# Nanobody substitutions at the surface of a SnoaL-like protein

The target was a SnoaL-like domain-containing protein from Sorangium cellulosum.

Target sequence: MDVKEPHQMNAIFADAFNAGDLDRIMALYEPGAVLAPAPGQRAAGAPAIREAIGALLALRGRMASKNNYCMQAGDIALLQGEWRLSFVGPDGEEVTETARSAEVVRRQPDGTWRYVLDHPAGDDTPR

Starting nanobody, numbered sequentially along the chain: QVQLQESGGGLVQAGGSLRLSCAASGNIYTIIQMGWYRQAPGKEREFVAAIYFQDTTTYADSVKGRFTISRDNAKNTVYLQMNSLKPEDTAVYYCASNFGKYWGQGTQVTVSS

Backbone model:
Amino acid sequence: MDVKEPHQMNAIFADAFNAGDLDRIMALYEPGAVLAPAPGQRAAGAPAIREAIGALLALRGRMASKNNYCMQAGDIALLQGEWRLSFVGPDGEEVTETARSAEVVRRQPDGTWRYVLDHPAGDDTPR
Amino acid sequence: QVQLQESGGGLVQAGGSLRLSCAASGNIYTIIQMGWYRQAPGKEREFVAAIYFQDTTTYADSVKGRFTISRDNAKNTVYLQMNSLKPEDTAVYYCASNFGKYWGQGTQVTVSS
């Protein structure tokens, strides 16, 4: 995954998510990254993040995501995204989840960017 | 590897209230949905309510306006507040996560007329 500008991270995540490509999604994270996949929950490190993302992919949903804000200082950037995830629940009812995210991303030695901290419900208190 | 434990069931008079709890443990960072289901004697298990990972809630038509699902993230616990209970609400209530991937053991709710 070649993310060369930090403001592109969240859109590239959504593309990989919609393709159901777990390996491509995992390549967007540093091995020691932390994901807060839902309010009050956190997955630290690649194995836990992979489990959390796999559960989200099992929804077979469609994600739309845009980046609202990118503040970069050197090799670190703070992002705010805005995303929508739509899927069909067990009763056949369409469900839509939306939130504003907060992410810290870091430039890698090869010039690409990866998530260090990923908080999809960034207007909530993380645990 | 998620474990679910229900509590809060019991006997209540029609018109009364109960609050069920479902505590989750294990790999809770994989939970994307928590739901309540119920099974009355001689009937199939039916959906009651669900809460999704960004707090969107859904309800069966038979319980809308009377039941409220909520979550306490600090306790990893989901609640079902059941108000205006009717004898028809009598059932074993089950907590489930991720659309029935994991189930609790159930808690009996009996509503006397």
């Amino acid at each position: 995954m070649d993310v060369k500008e930090p403001h592109q991270m969240n859109a590239i995540f959504a593309d990989a998510f919609n393709a159901g490509d777990l390996d491509r999604i995992m390549a967007l994270y540093e091995p020691g990254a932390v994901l807060a996949p839902a309010p009050g929950q956190r997955a630290a490190g690649a194995p836990a993040i992979r489990e959390a993302i796999g559960a989200l992919l099992a929804l077979r949903g469609r994600m739309a995501s845009k980046n609202n804000y990118c503040m970069q200082a050197g090799d670190i950037a703070l992002l705010q995204g805005e995303w929508r995830l739509s899927f069909v629940g067990p009763d056949g009812e369409e469900v839509t989840e939306t939130a504003r995210s907060a992410e810290v991303v870091r430039r890698q030695p090869d010039g690409t960017w990866r998530y260090v901290l990923d908080h999809p419900a960034g207007d909530d208190t993380p645990r | 590897q998620v474990q679910l434990q229900e509590s809060g069931g019991g006997l209540v008079q029609a018109g009364g209230s109960l609050r069920l709890s479902c505590a989750a443990s294990g790999n809770i960072y994989t939970i994307i949905q928590m739901g309540w289901y119920r099974q009355a004697p001689g009937k199939e298990r039916e959906f009651v309510a669900a809460i999704y990972f960004q707090d969107t809630t859904t309800y069966a038509d038979s319980v809308k306006g009377r039941f409220t699902i909520s979550r306490d993230n600090a306790k990893n616990t989901v609640y079902l507040q059941m108000n205006s209970l009717k004898p028809e609400d009598t059932a074993v209530y089950y907590c489930a996560s991720n659309f029935g991937k994991y189930w609790g053991q159930g808690t009996q709710v009996t509503v006397s007329s």

All structures and changes in binding described here were computed, and none was checked by measurement.

## CDR2 and the neighboring loops

The first candidate combined Y52A and D55K in the binder's CDR2. Tyr52 had rested against target Phe87, Val95 and Glu97, while Asp55 only grazed Glu97. The pair was a heavy loser in predicted binding, and the starting design remained the baseline, the best design so far. No reliable complex was modelled. Removing the ring from a largely nonpolar patch may have been costly, but the two effects could not be separated.

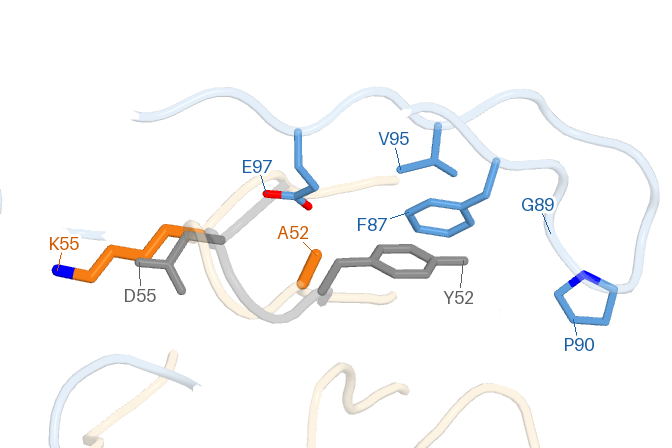
Y52A and D55K are shown near target Phe87, Val95 and Glu97, with old side chains in gray, new ones in orange and target residues in blue. Here and below, any dashes link polar atoms that lie close in one sampled model; only those that persist from model to model count as bonds in the text.

N98S shortened a CDR3 residue that had only brushed target Ala55. Swapping it in left a weaker predicted binder, and it was dropped. Ser98 made no consistent target contact. Elsewhere, binder Tyr29 lost its hydrogen bond to target Glu51, and binder Tyr52 lost contact with target Glu97. These distant shifts suggested that Asn98 helped to position the loops.

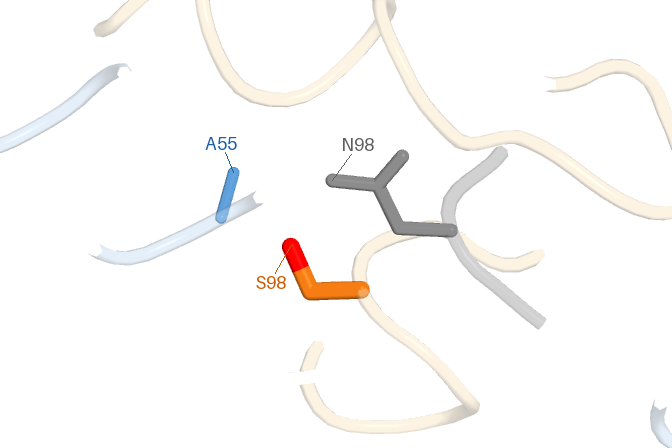
N98S is shown with target Ala55.

I32V trimmed a methyl group from a CDR1 residue that lay against target Ala55, Leu56 and Leu59. Introducing it raised the predicted affinity, and this candidate became the baseline. Val32 kept the same partners, while binder Asn73 lost a hydrogen bond to the backbone of target Pro39. The contacts did not explain the gain, although valine may have fitted the nonpolar helix face more easily.

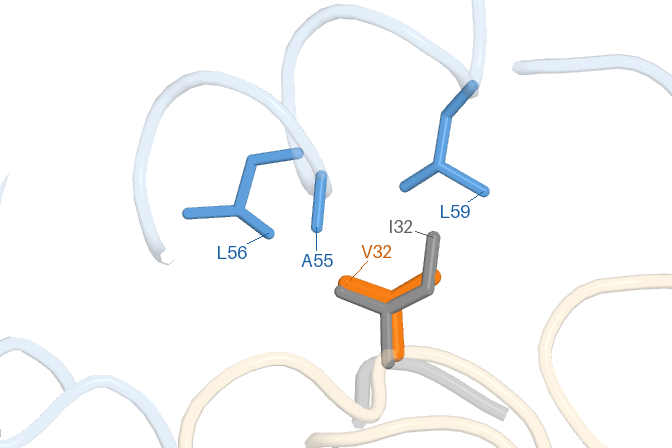
I32V is shown with target Ala55, Leu56 and Leu59.

## The target's strands

Y52F removed the hydroxyl from the binder ring that lay on target Phe87, Val95 and Glu97. With it, computed binding came out about equal to the baseline, which was retained. Phe52 kept those contacts and added target Pro90. The hydroxyl therefore seemed to contribute little on this patch.

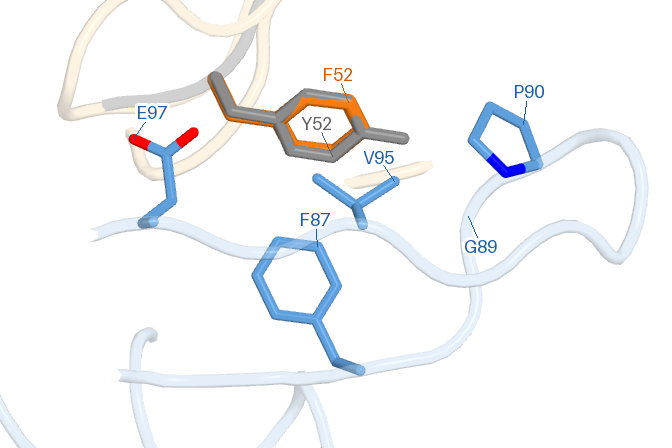
Y52F is shown with target Phe87, Pro90, Val95 and Glu97.

T56D put a carboxylate in CDR2. Binder Thr56 had touched target Val95 and formed hydrogen bonds with the Thr96 backbone and with Glu97. Taken on its own, the substitution appeared to disfavor predicted binding and was not kept. Asp56 lost the hydrogen bonds and sat close to target Glu97, where repulsion between like charges probably added to the cost.

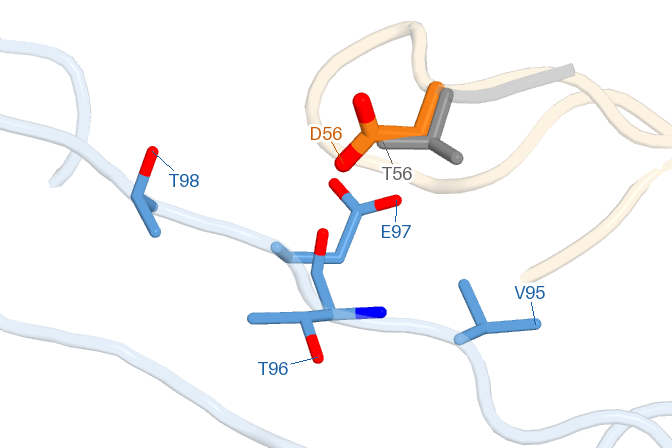
T56D is shown with target Val95, Thr96 and Glu97.

## CDR1 and CDR2 across the helix and strands

Y29V and Y52R replaced two binder tyrosines. Tyr29 had contacted target Ala43, Ala48 and Glu51, hydrogen bonding to the last, and Tyr52 had covered target Phe87, Val95 and Glu97. The calculations marked the pair as a large loss for binding, and the baseline stood. No dependable binding geometry emerged. A charged arginine may have suited the nonpolar Phe87 and Val95 poorly, though neither substitution was isolated.

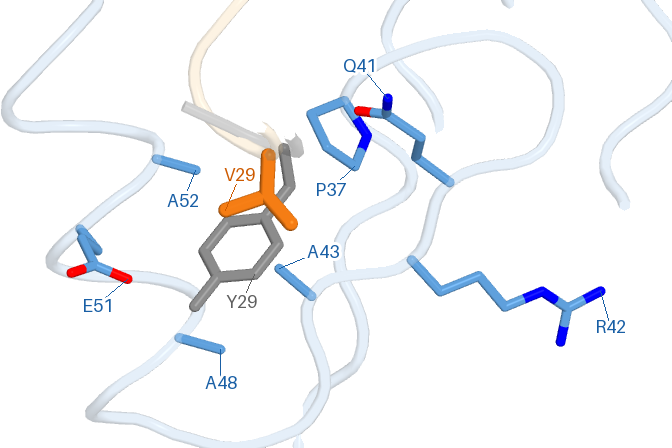
Y29V is shown with target Ala43, Ala48 and Glu51.

The next candidate carried Y29R, Y52R, D55Y and T56L. It replaced the same tyrosines, along with binder Asp55, at the fringe of target Glu97, and binder Thr56, hydrogen bonded to target Thr96 and Glu97. Swapping in all four left a far weaker predicted binder, which was discarded. The binder could not be placed with confidence. Arginines near the target's glutamates were evidently not enough to preserve the modelled complex, but no single cause could be assigned.

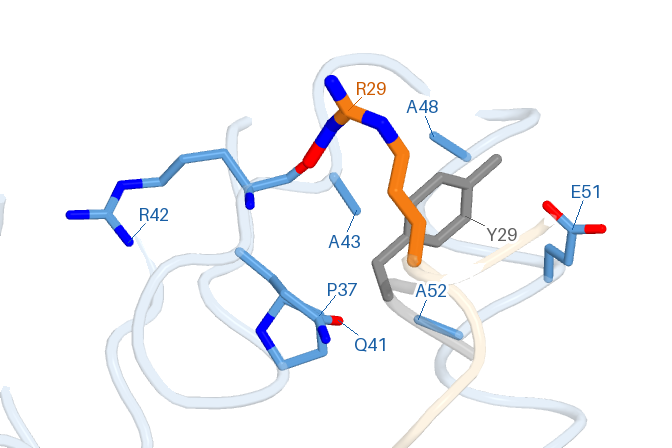
Y29R is shown with target Arg42, Ala43, Ala48 and Glu51.

Y59R altered a CDR2 residue in marginal contact with target Asp91. Introducing it kept the predicted affinity about the same, and the baseline was unchanged. Arg59 formed neither a salt bridge nor any other lasting target contact, probably because it lay too far out.

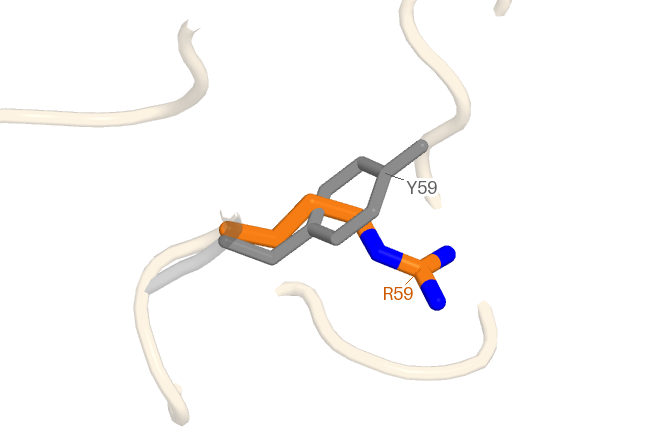
Y59R is shown with no target residue close enough to be drawn.

V32M lengthened the binder side chain facing target Ala55, Leu56 and Leu59. With it, modelled binding came out weaker than for the baseline, so Val32 stayed. Met32 left those partners for target Pro37, Ala38, Gln41 and Ala52. Binder Tyr29 and Phe53 gained contacts, but binder Thr30 and the Tyr29 hydrogen bond both came away from target Glu51. In this background, the longer side chain seemed to shift CDR1 along the target.

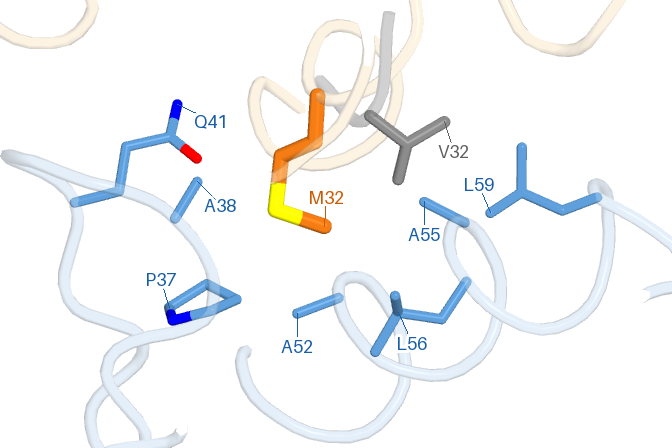
V32M is shown with target Pro37, Ala38, Gln41, Ala52, Ala55, Leu56 and Leu59.

## The loops around target Pro90 and Gln41

Y52I and F99V exchanged two binder rings for branched aliphatic side chains. Tyr52 had met target Phe87, Val95 and Glu97, and Phe99 in CDR3 had met target Leu59, Gly89 and Pro90. Taken together, they appeared to disfavor computed binding and were set aside. Ile52 no longer reached Val95, and Val99 had no stable partner. Binder Gln33 picked up Pro90, while binder Thr56 lost its hydrogen bond to the target Thr96 backbone. Reduced nonpolar coverage was a plausible cause, though its division between the sites was unknown.

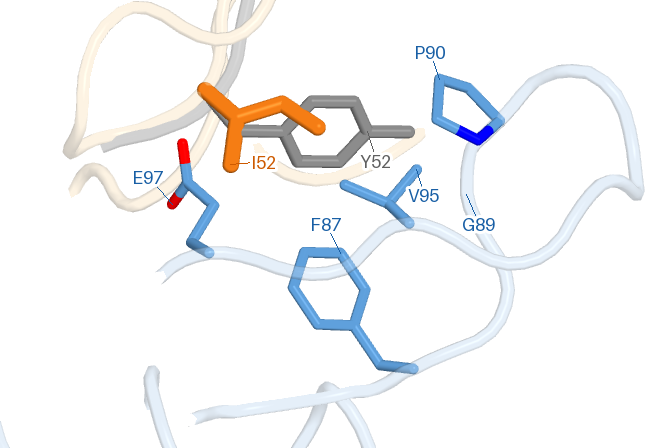
Y52I is shown with target Phe87, Val95 and Glu97.

I28T in CDR1 was paired with F53M in CDR2. Binder Ile28 had leaned on target Gln41, and binder Phe53 on target Leu56, Trp83, Leu85 and Glu97. The pair was a winner in predicted binding and became the baseline. Thr28 and the backbone of binder Tyr29 both hydrogen bonded to Gln41. Met53 contacted target Ala38 and Leu56 and made a backbone hydrogen bond to Glu97, although binder Thr56 lost its bond to target Thr96. A polar partner for the glutamine and a more flexible nonpolar side chain could each have helped.

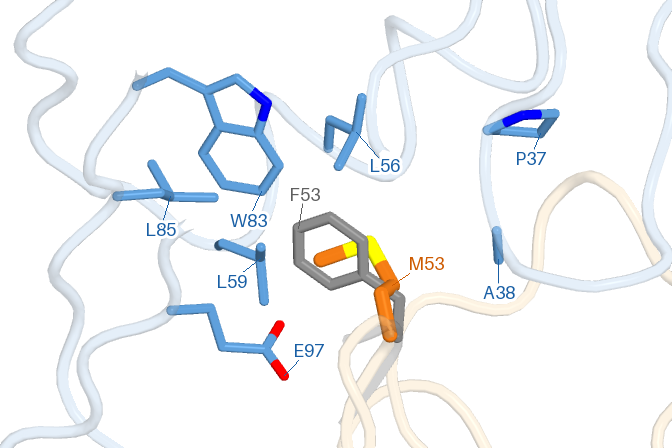
F53M is shown with target Ala38, Leu56, Trp83, Leu85 and Glu97.

T28V and T56R replaced two binder threonines, hydrogen bonded to target Gln41 and Glu97, respectively. Swapping them in gave a weaker predicted binder, and both threonines were kept. Val28 still touched Gln41, but neither it nor the binder Tyr29 backbone hydrogen bonded there. Arg56 bonded to the target Thr96 backbone and made no salt bridge with Glu97. Lost hydrogen bonds at either site could have accounted for the decline.

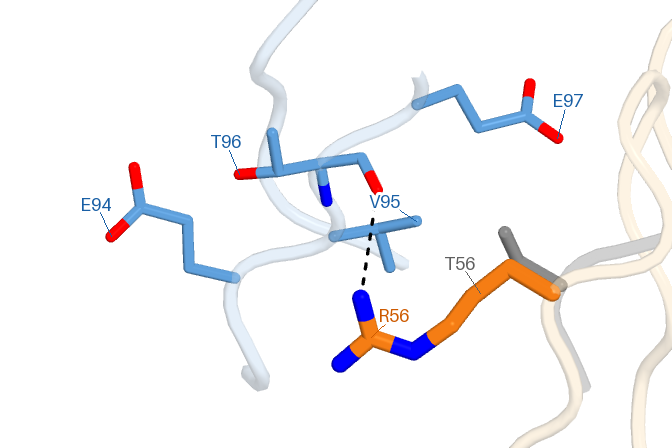
T56R is shown with target Glu94, Val95, Thr96 and Glu97.

## Contacts from all three CDRs

Y29F, Y52G, Q54H and F99L were made together. Binder Tyr29 had engaged target Gln41, Ala43, Ala48 and Glu51, and binder Tyr52 had covered target Phe87 and Val95. Binder Gln54 had adjoined target Trp83 and Glu97, and binder Phe99 had touched target Leu59, Phe87 and Pro90. Introducing the set sharply lowered the predicted affinity, and the baseline was retained. No trustworthy complex was obtained. Glycine at 52, which removed a ring and could loosen CDR2, was one possible cause among the four.

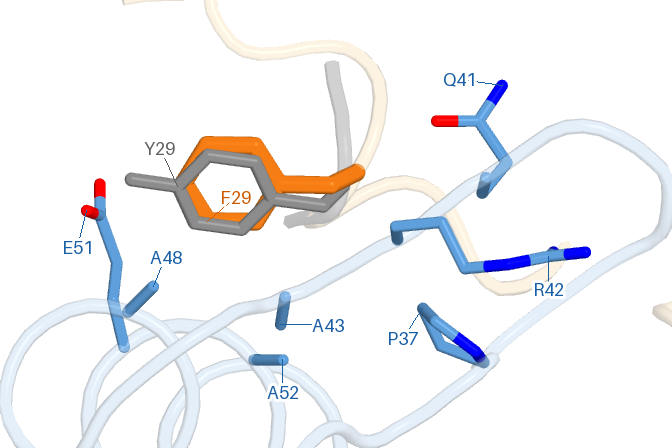
Y29F is shown with target Gln41, Ala43, Ala48 and Glu51.

V32M was then combined with F99S. Binder Val32 had faced target Ala55, Leu56 and Leu59, and binder Phe99 had faced target Leu59, Phe87 and Pro90. With both, computed binding came out about level with the baseline, and neither was adopted. This time Met32 kept the valine's partners and added target Ala52, while Ser99 only skimmed Pro90. Methionine's effect thus seemed to depend on its surroundings, and its wider contact may have offset the missing ring.

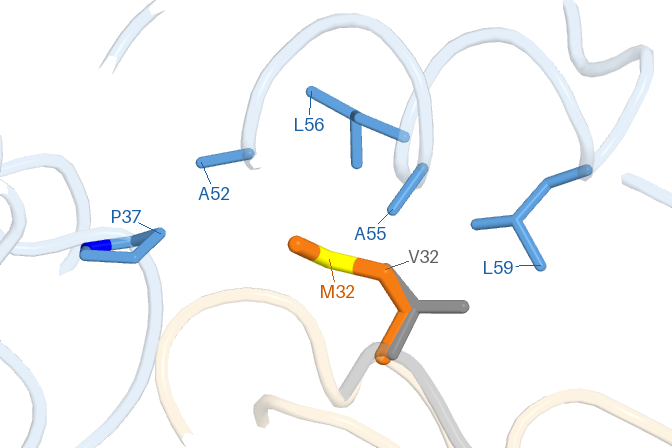
V32M is shown with target Ala52, Ala55, Leu56 and Leu59.

Another candidate carried Q33I, Y52F, Q54M and F99Y. Binder Gln33 had scarcely reached target Pro90, and binder Tyr52 had lain on target Phe87 and Val95. Binder Gln54 had met target Trp83 and Glu97, and binder Phe99 had met target Leu59, Phe87 and Pro90. Taken as a group, the substitutions appeared to favor predicted binding, and all entered the baseline.

Ile33 settled against target Leu59 and Pro90, and Phe52 extended to target Gly89, Pro90 and Glu97. Met54 added target Ala121 and preserved the backbone hydrogen bond to Glu97, a residue that the binder Asp55 backbone now bonded as well. Tyr99 hydrogen bonded to the target Val88 backbone. Broader nonpolar contact and the added hydrogen bonds were likely contributors, but no one substitution could be credited.

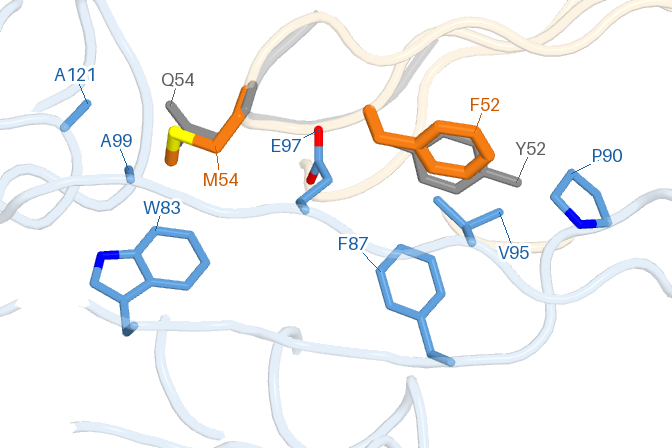
Q54M and Y52F are shown with target Trp83, Phe87, Pro90, Val95, Glu97 and Ala121.

## Side chains facing target Gln41, Glu51 and Phe87

Y29A removed a binder ring that touched target Arg42, Ala43, Ala48 and Glu51 and hydrogen bonded to Glu51. The substitution rated as neutral for predicted binding, and Tyr29 was kept. Ala29 retained only the backbone hydrogen bond to target Gln41. Despite its extensive contacts, the ring seemed dispensable in this background, so its loss was a doubtful explanation for the earlier declines.

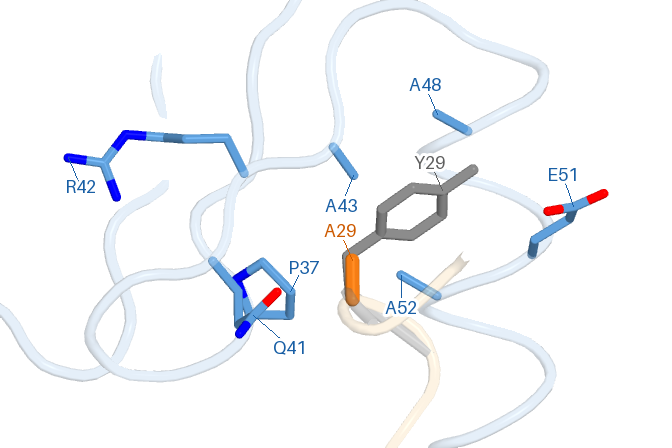
Y29A is shown with target Gln41, Arg42, Ala43, Ala48 and Glu51.

T28S removed a methyl group from the binder threonine hydrogen bonded to target Gln41. Swapping it in left an about equally good predicted binder, and the baseline held. Ser28 preserved the bond, which suggested that the hydroxyl mattered more than the methyl.

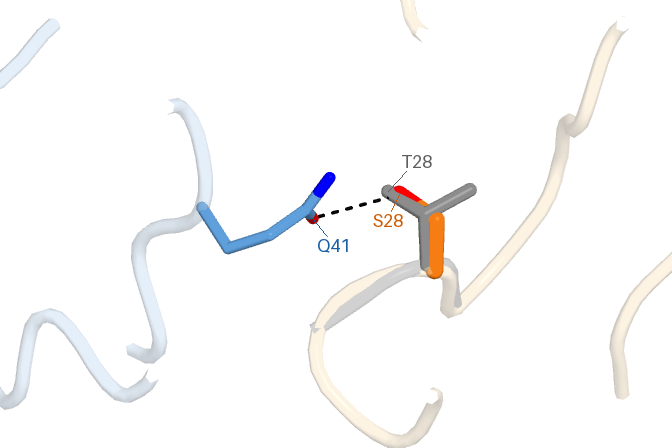
T28S is shown with target Gln41.

F52Y restored the hydroxyl to the binder ring lying on target Phe87, Gly89, Pro90, Val95 and Glu97. Introducing it left the computed affinity essentially unchanged, and Phe52 stayed. Tyr52 made the same contacts. The two rings again seemed interchangeable, so the preceding gain probably arose among Q33I, Q54M and F99Y.

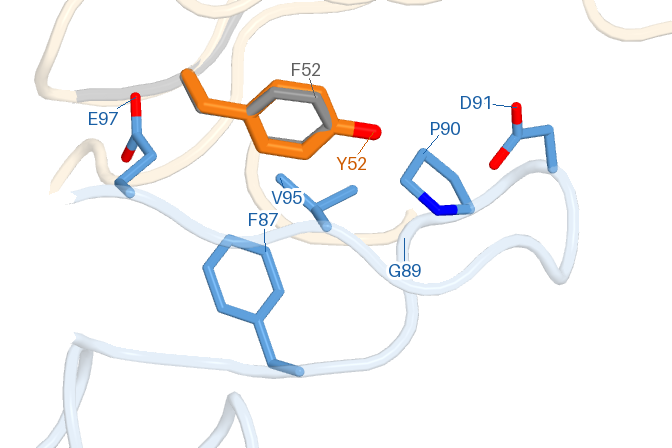
F52Y is shown with target Phe87, Gly89, Pro90, Val95 and Glu97.

## The resulting interface

The best design carried I28T, I32V, Q33I, Y52F, F53M, Q54M and F99Y. It was predicted to bind far better than the starting nanobody, and its interface was modelled with confidence.

Final sequence: QVQLQESGGGLVQAGGSLRLSCAASGNTYTIVIMGWYRQAPGKEREFVAAIFMMDTTTYADSVKGRFTISRDNAKNTVYLQMNSLKPEDTAVYYCASNYGKYWGQGTQVTVSS

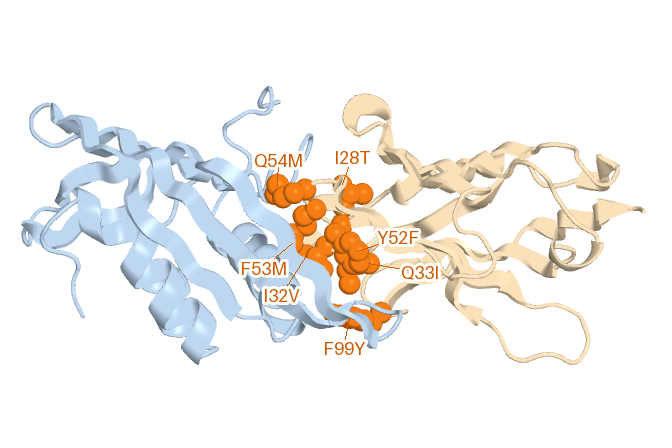
The final complex is shown with the target in pale blue, the binder in pale orange and the side chains that differ from the start as orange spheres.

At the target's strands, the predictions favored phenylalanine or tyrosine at binder position 52, over target Phe87, Pro90 and Val95. The backbone of binder residues 53 to 56 hydrogen bonded to target Glu97, and threonine was the preferred side chain at 56. Methionines at 53 and 54 covered target Leu56 and Trp83, though each arrived alongside other substitutions.

On the target helix bearing Ala55, Leu56 and Leu59, the predictions favored compact, nonpolar valine at binder position 32. With less certain individual roles, binder Ile33 and Tyr99 bridged target Leu59 and Pro90, and threonine or serine at binder position 28 suited target Gln41. The side chains at binder positions 29 and 59 appeared to matter little.

The predictions argued against aspartate at binder position 56, serine at 98 and, depending on context, methionine at 32. Every candidate without an aromatic ring at 52 also fared worse, although each carried other changes. Adding positive charge near the target's acidic residues brought no predicted gain in any candidate.